User: The target is the ribosomal protein S18 acetylase RimI-like enzyme from Dinghuibacter.

Target sequence: MTTIRDAVIEDIPLIRRLAQDIWPATYSELLSPEQLQYMLELFYSPTALDTQMREGHRFLILEEDHVPQGFADFSEIDPPGTIKLHKLYVLPTGQGKGWGRQLLGQVIRLSEALEAHAIQLQVKRDNKARHFYEKMGFRVLHELDLEIGNGYYMRDYIMQYDLSTPTDGSA

Starting binder: SLAEIREQLEYLFFFFLSSPDQEAALKAIRSYLEQVLRQYRGAGPEDREEAKELVAAFLDFLSAYVKEREEKKKQ

Here is the predicted structure of the unmutated complex.
Amino acid sequence: MTTIRDAVIEDIPLIRRLAQDIWPATYSELLSPEQLQYMLELFYSPTALDTQMREGHRFLILEEDHVPQGFADFSEIDPPGTIKLHKLYVLPTGQGKGWGRQLLGQVIRLSEALEAHAIQLQVKRDNKARHFYEKMGFRVLHELDLEIGNGYYMRDYIMQYDLSTPTDGSA
Amino acid sequence: SLAEIREQLEYLFFFFLSSPDQEAALKAIRSYLEQVLRQYRGAGPEDREEAKELVAAFLDFLSAYVKEREEKKKQ
Repeated sequence: MTTIRDAVIEDIPLIRRLAQDIWPATYSELLSPEQLQYMLELFYSPTALDTQMREGHRFLILEEDHVPQGFADFSEIDPPGTIKLHKLYVLPTGQGKGWGRQLLGQVIRLSEALEAHAIQLQVKRDNKARHFYEKMGFRVLHELDLEIGNGYYMRDYIMQYDLSTPTDGSA
Repeated sequence: SLAEIREQLEYLFFFFLSSPDQEAALKAIRSYLEQVLRQYRGAGPEDREEAKELVAAFLDFLSAYVKEREEKKKQ
């Protein structure tokens, strides 16, 4: 039985364990176990996650038979009515089980309940995840070319899922 | 905010990992982040100090990564 719930502060150790279990499938060819642990402490420290939650990030945890299998992280951003999807991660054993689709579907439902107009995300242009988001109804909104110096550019897409249009707020 | 800086570092990390010349990418990233820190005001001096420490830890990580790759090439 699959369920998705809002995380609370007490779930921070669980979110960190999920990240620790998910990242080796992606990064073990590029990073040593020690480097992976350093990344966890740099980006997913208890303090970092606490700060994100206090700044308005909502975390969702997907559970299969009460066992955590993935998480998502989203927040309201400026301009008002826009949601940003910051993180969407599922355990590699979830490939073919639709857990990523279910997590994103819940973000969409919660964004609709917040009366948001759009959900946005940023993804590297050559990242295969782009195709997953396109299948879910996201479109490329625009290209982001950030010059970082010496002829180097960070080249990403900003992708958007449109949640407009309720007929009006009184319907 | 510190959350926004941390997220930018994650994007730069993915860029770095996919770069064909990681040593050159690291130089560019270092210069870019030094400019970001010069413009960062945060909520006050403590917040600015946390941002500096975060960026320094990130750059140290990338530097160590490049060094380890060079040592593997010698083997």

All structures and outcomes here are computed rather than measured, with each effect judged by how a predicted interface scores.

What does F15R do in the binder's first helix?

Reply: It scores below the starting design. F15 lies against target I148, Y152 and M154. Arginine keeps M154 and forms a salt bridge with target D156, but leaves the other two and brings its positive charge near target K124. The bridge probably cannot make up for the repulsion and lost hydrophobic contact, so F15 stays.

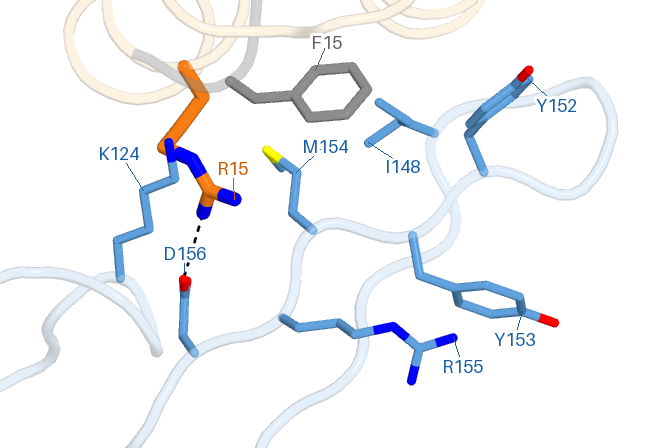
F15R near target K124, I148, Y152, M154 and D156, with the old side chain gray, the new one orange and target residues blue. These views use one predicted model apiece and draw its polar contacts as dashes; the discussion ignores those that don't recur across predictions.

User: What about S1H, D21F and Y32F together?

Reply: Computed binding goes down sharply, and the edits are dropped. Beforehand, binder S1 has no lasting contact, D21 grazes target Y152, and Y32 rests on target L146 and I148. The mutant cannot be placed reliably on the target, so there are no new contacts to compare, and no single edit can be blamed.

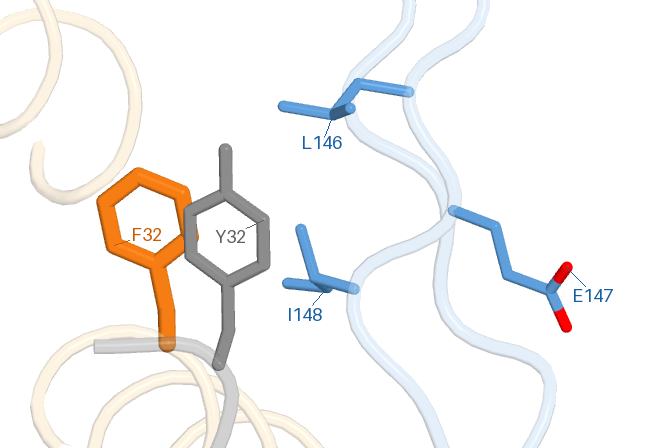
Y32F beside target L146, E147 and I148, with the mutant laid onto the earlier design's pose.

User: And F58I, in the third helix?

Reply: It scores level with the starting design. Phenylalanine touches target L42 and F43, while isoleucine touches M39 and L42. A smaller hydrophobic side chain seems to serve this nonpolar patch equally well. F58 is retained.

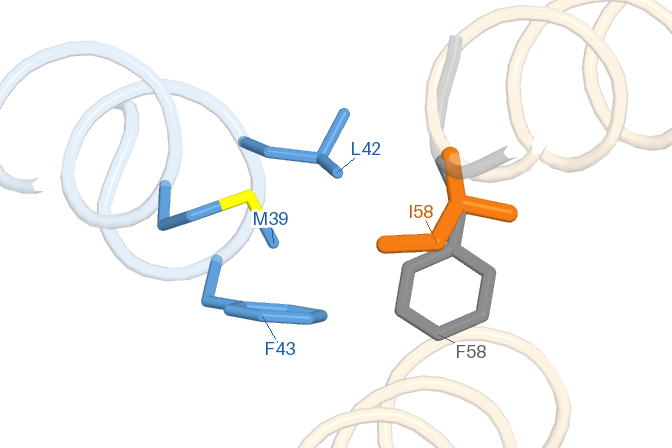
F58I with target M39, L42 and F43.

User: How does F14Q fare?

Reply: This mutant is expected to be a stronger binder and becomes the working design. F14 leans on target Y27, whereas glutamine hydrogen-bonds to it. Tyrosine offers a hydroxyl as well as a ring, so a polar partner may suit this spot. Binder S1 also gains a hydrogen bond to target E55, which could contribute.

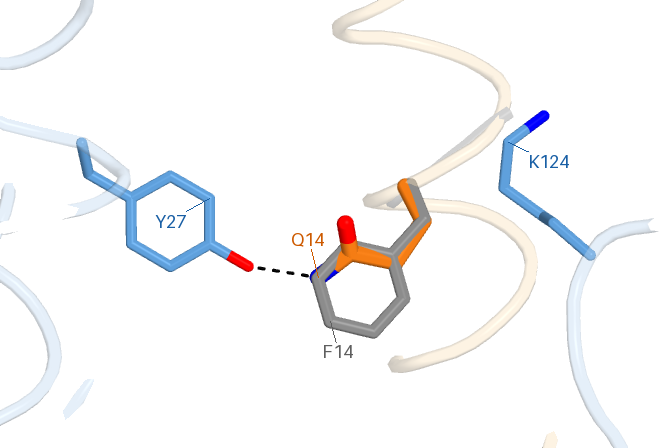
F14Q with target Y27 and K124.

User: What happens with I29P, in the second helix?

Reply: The prediction hardly moves, and I29 stays. Isoleucine only brushes target I148, and proline makes no consistent contact, so there is little to lose directly. Proline usually strains a helix, but no cost shows here.

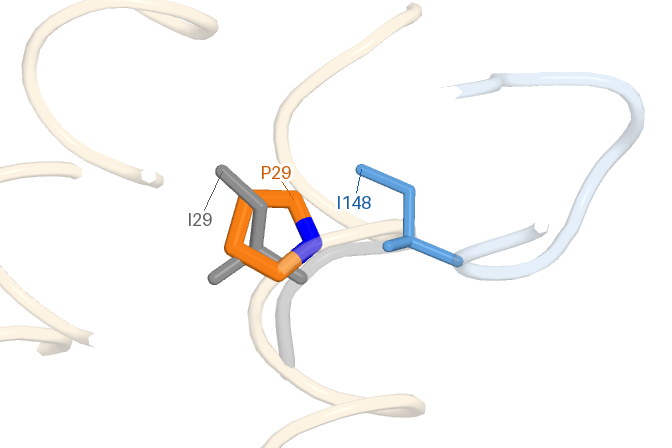
I29P near target I148.

User: And R6Y, in the first helix?

Reply: It comes out ahead in the prediction and joins the working design. R6 hydrogen-bonds to the backbone of target L42 and touches A48. Tyrosine gives up that bond and keeps A48, while binder A3 settles against target Q52 and E55, with a backbone hydrogen bond to E55. The ring may help seat the start of the helix more closely.

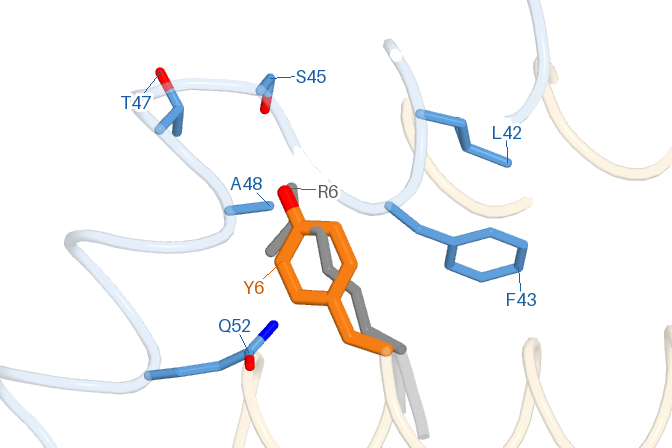
R6Y among target L42, F43, T47, A48 and Q52.

User: What do S1G, L26S and A57M do as a set?

Reply: Computed binding goes up, and all three are carried forward. Binder residue 57 keeps its backbone hydrogen bond to target Y38, and methionine also reaches target L42. Glycine at position 1 loses the hydrogen bond to target E55, and position 26 has no regular contact either way. Elsewhere, binder E10 gains a salt bridge with target K87. The added hydrophobic contact is a plausible help, but no edit can be credited alone.

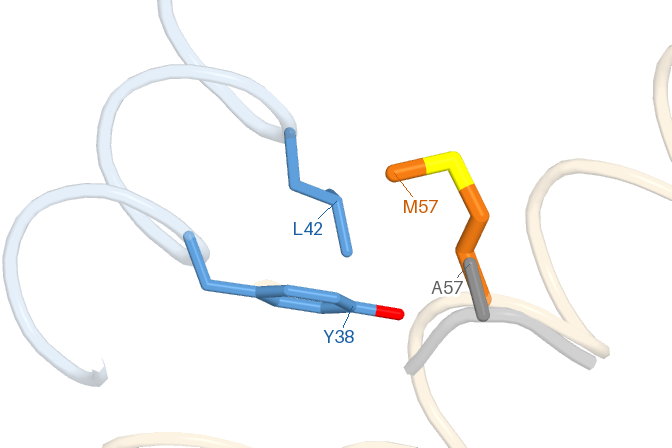
A57M with target Y38 and L42.

User: What about L12R, in the first helix?

Reply: It ties with the working design and is not kept. By now L12 only skims target I148 and M154, and arginine skims those and L146. Such light contact may explain why a charge is tolerated here, unlike at binder position 15.

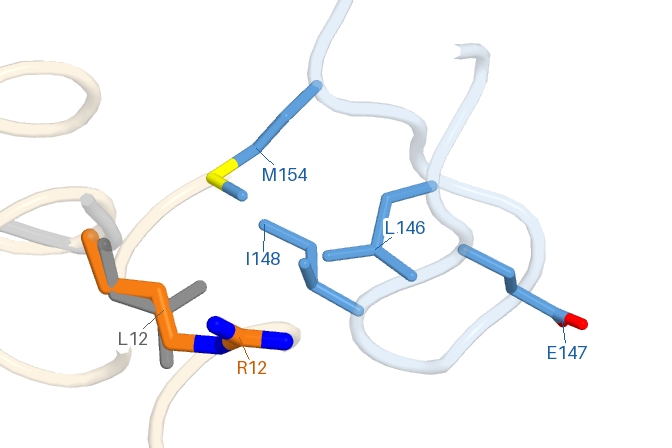
L12R near target L146, I148 and M154.

User: Does E7D change anything?

Reply: Predicted binding holds steady, so E7 remains. Both acids form a salt bridge with target K84, and aspartate adds a hydrogen bond to target H86. Meanwhile binder E10 trades its bridge with target K87 for a hydrogen bond to Y89. Either length of acid appears to suit this basic patch.

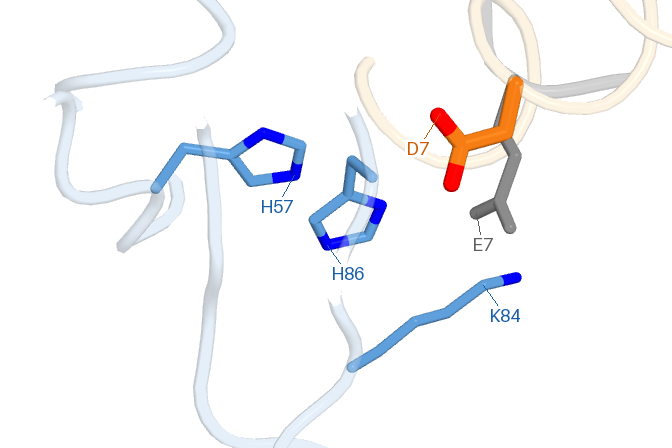
E7D with target H57, K84 and H86.

User: And E7D combined with Y11Q and A24G?

Reply: This mutant scores about the same as the working design and is set aside. Here D7 hydrogen-bonds to target H86 without the K84 bridge. Binder Y11 hydrogen-bonds to target K84 and lies against Q122 and M154, of which glutamine keeps only M154. Glycine loosens position 24's contact with target Y152, while binder D21 gains a hydrogen bond to that residue. Gains may offset losses, or these contacts may matter little.

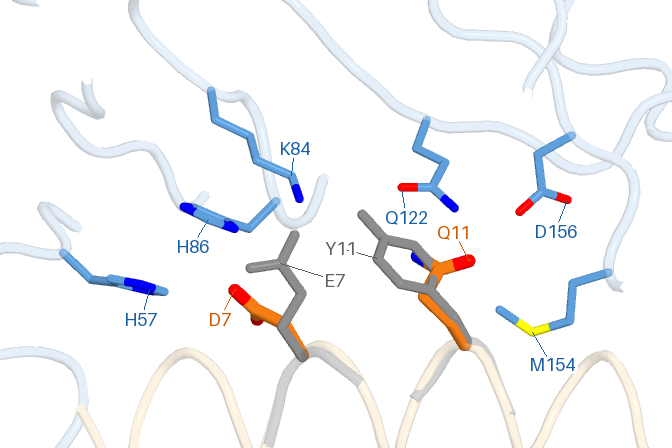
Y11Q and E7D with target K84, H86, Q122 and M154.

User: What does Y6F do?

Reply: It comes out even in the prediction, and Y6 stays. Tyrosine touches target A48 and T51, and phenylalanine keeps A48. The hydroxyl seems dispensable, which suggests that the ring is behind the earlier gain over arginine.

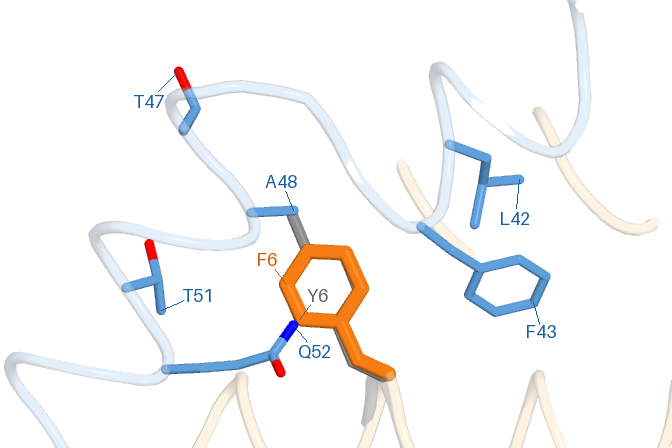
Y6F near target F43, A48, T51 and Q52.

User: How about F61N, in the third helix?

Reply: The mutant is expected to be a weaker binder, so F61 is kept. The ring spans Q35, Y38 and M39 on a target helix. Asparagine still meets Y38 and M39 but loses Q35, and a small polar group probably covers this largely nonpolar surface less well.

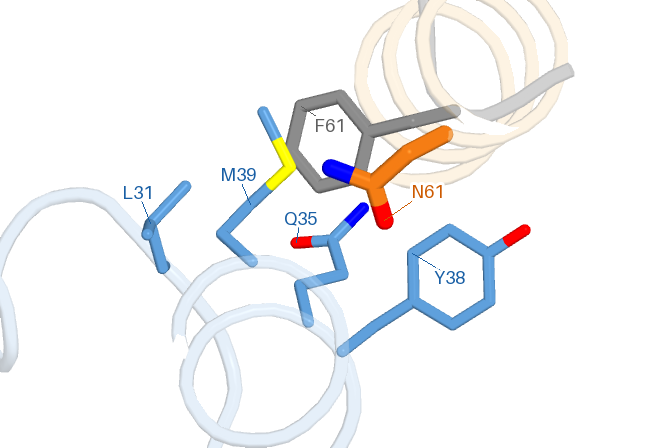
F61N with target L31, Q35, Y38 and M39.

User: And Y11Q by itself?

Reply: Computed binding is essentially unchanged, and Y11 remains. Glutamine loses the hydrogen bond to target K84, forms one to Q122 and keeps touching M154. As in the combined mutant, this partly polar site does not seem to need a ring.

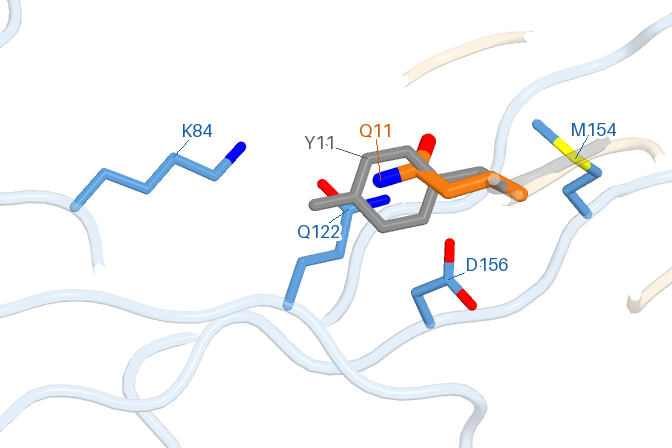
Y11Q with target K84, Q122, M154 and D156.

User: What happens with M57K?

Reply: It scores on a par with the working design, which keeps methionine. Both residues make the backbone hydrogen bond to target Y38 and rest against L42. Lysine's long carbon chain can probably stand in for methionine's.

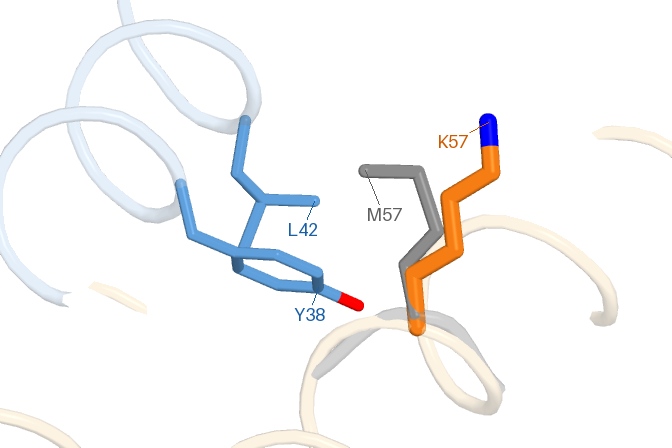
M57K with target Y38 and L42.

User: What about A3N, S19I and D21V together?

Reply: They come out neither ahead nor behind in the prediction, and none is kept. Binder N3 retains alanine's contacts with target Q52 and E55, adds a hydrogen bond to the Q52 backbone and reaches target H57. In the binder's loop, I19 lies against target Y152, which serine only grazes, while V21 loses aspartate's slight contact with it. The contacts do not explain why these additions bring no gain.

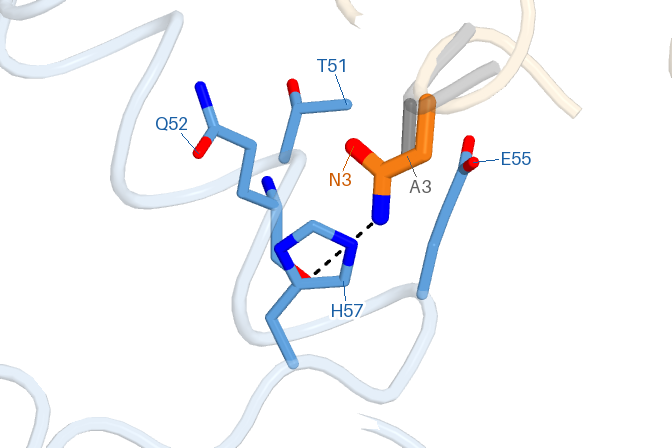
A3N with target T51, Q52, E55 and H57.

User: And D60K, in the third helix?

Reply: The predicted result is much the same, and D60 stays. Either side chain only brushes target Y38, so the reversed charge probably has little to act on.

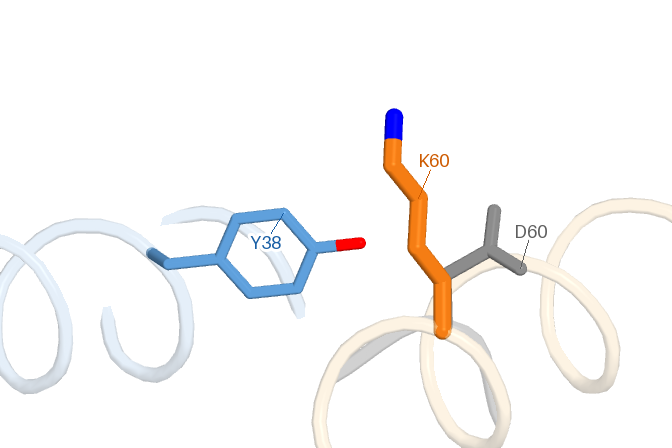
D60K near target Y38.

User: Which design is best overall, and what does this target want from a binder?

Reply: The best is the working design carrying S1G, R6Y, F14Q, L26S and A57M. It scores far above the start, with a confidently predicted interface.

Its sequence: GLAEIYEQLEYLFQFFLSSPDQEAASKAIRSYLEQVLRQYRGAGPEDREEAKELVAMFLDFLSAYVKEREEKKKQ

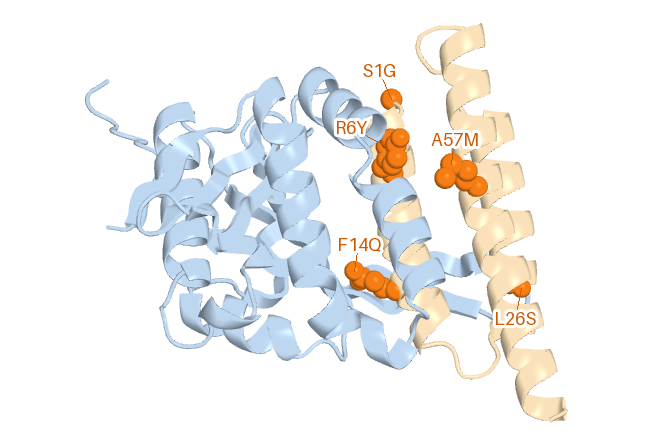
The whole final complex, with the target pale blue, the binder pale orange and side chains that differ from the start as orange spheres.

The predictions favor aromatic side chains at three binder positions: F15 against target I148, Y152, Y153 and M154; F61 against Q35, Y38 and M39; and tyrosine or phenylalanine at position 6, beside A48. They also favor glutamine over phenylalanine at 14, although its hydrogen bond to target Y27 is not a steady feature of the final model.

Around target L42, phenylalanine or isoleucine serves at binder position 58, and methionine or lysine at 57. Position 7 accepts either acid near target K84, and 11 accepts tyrosine or glutamine. Binder L9, F13, L17 and Y65 also cover nonpolar target surface, while E10, S18 and E68 make polar links to target K87, K124 and Q35, but none of these is tested by an edit.

The predictions argue against arginine at binder position 15, close to target K124, against asparagine at 61, and against combining S1H, D21F and Y32F. Edits at the lightly touching positions 12, 29 and 60 leave computed binding about where it is.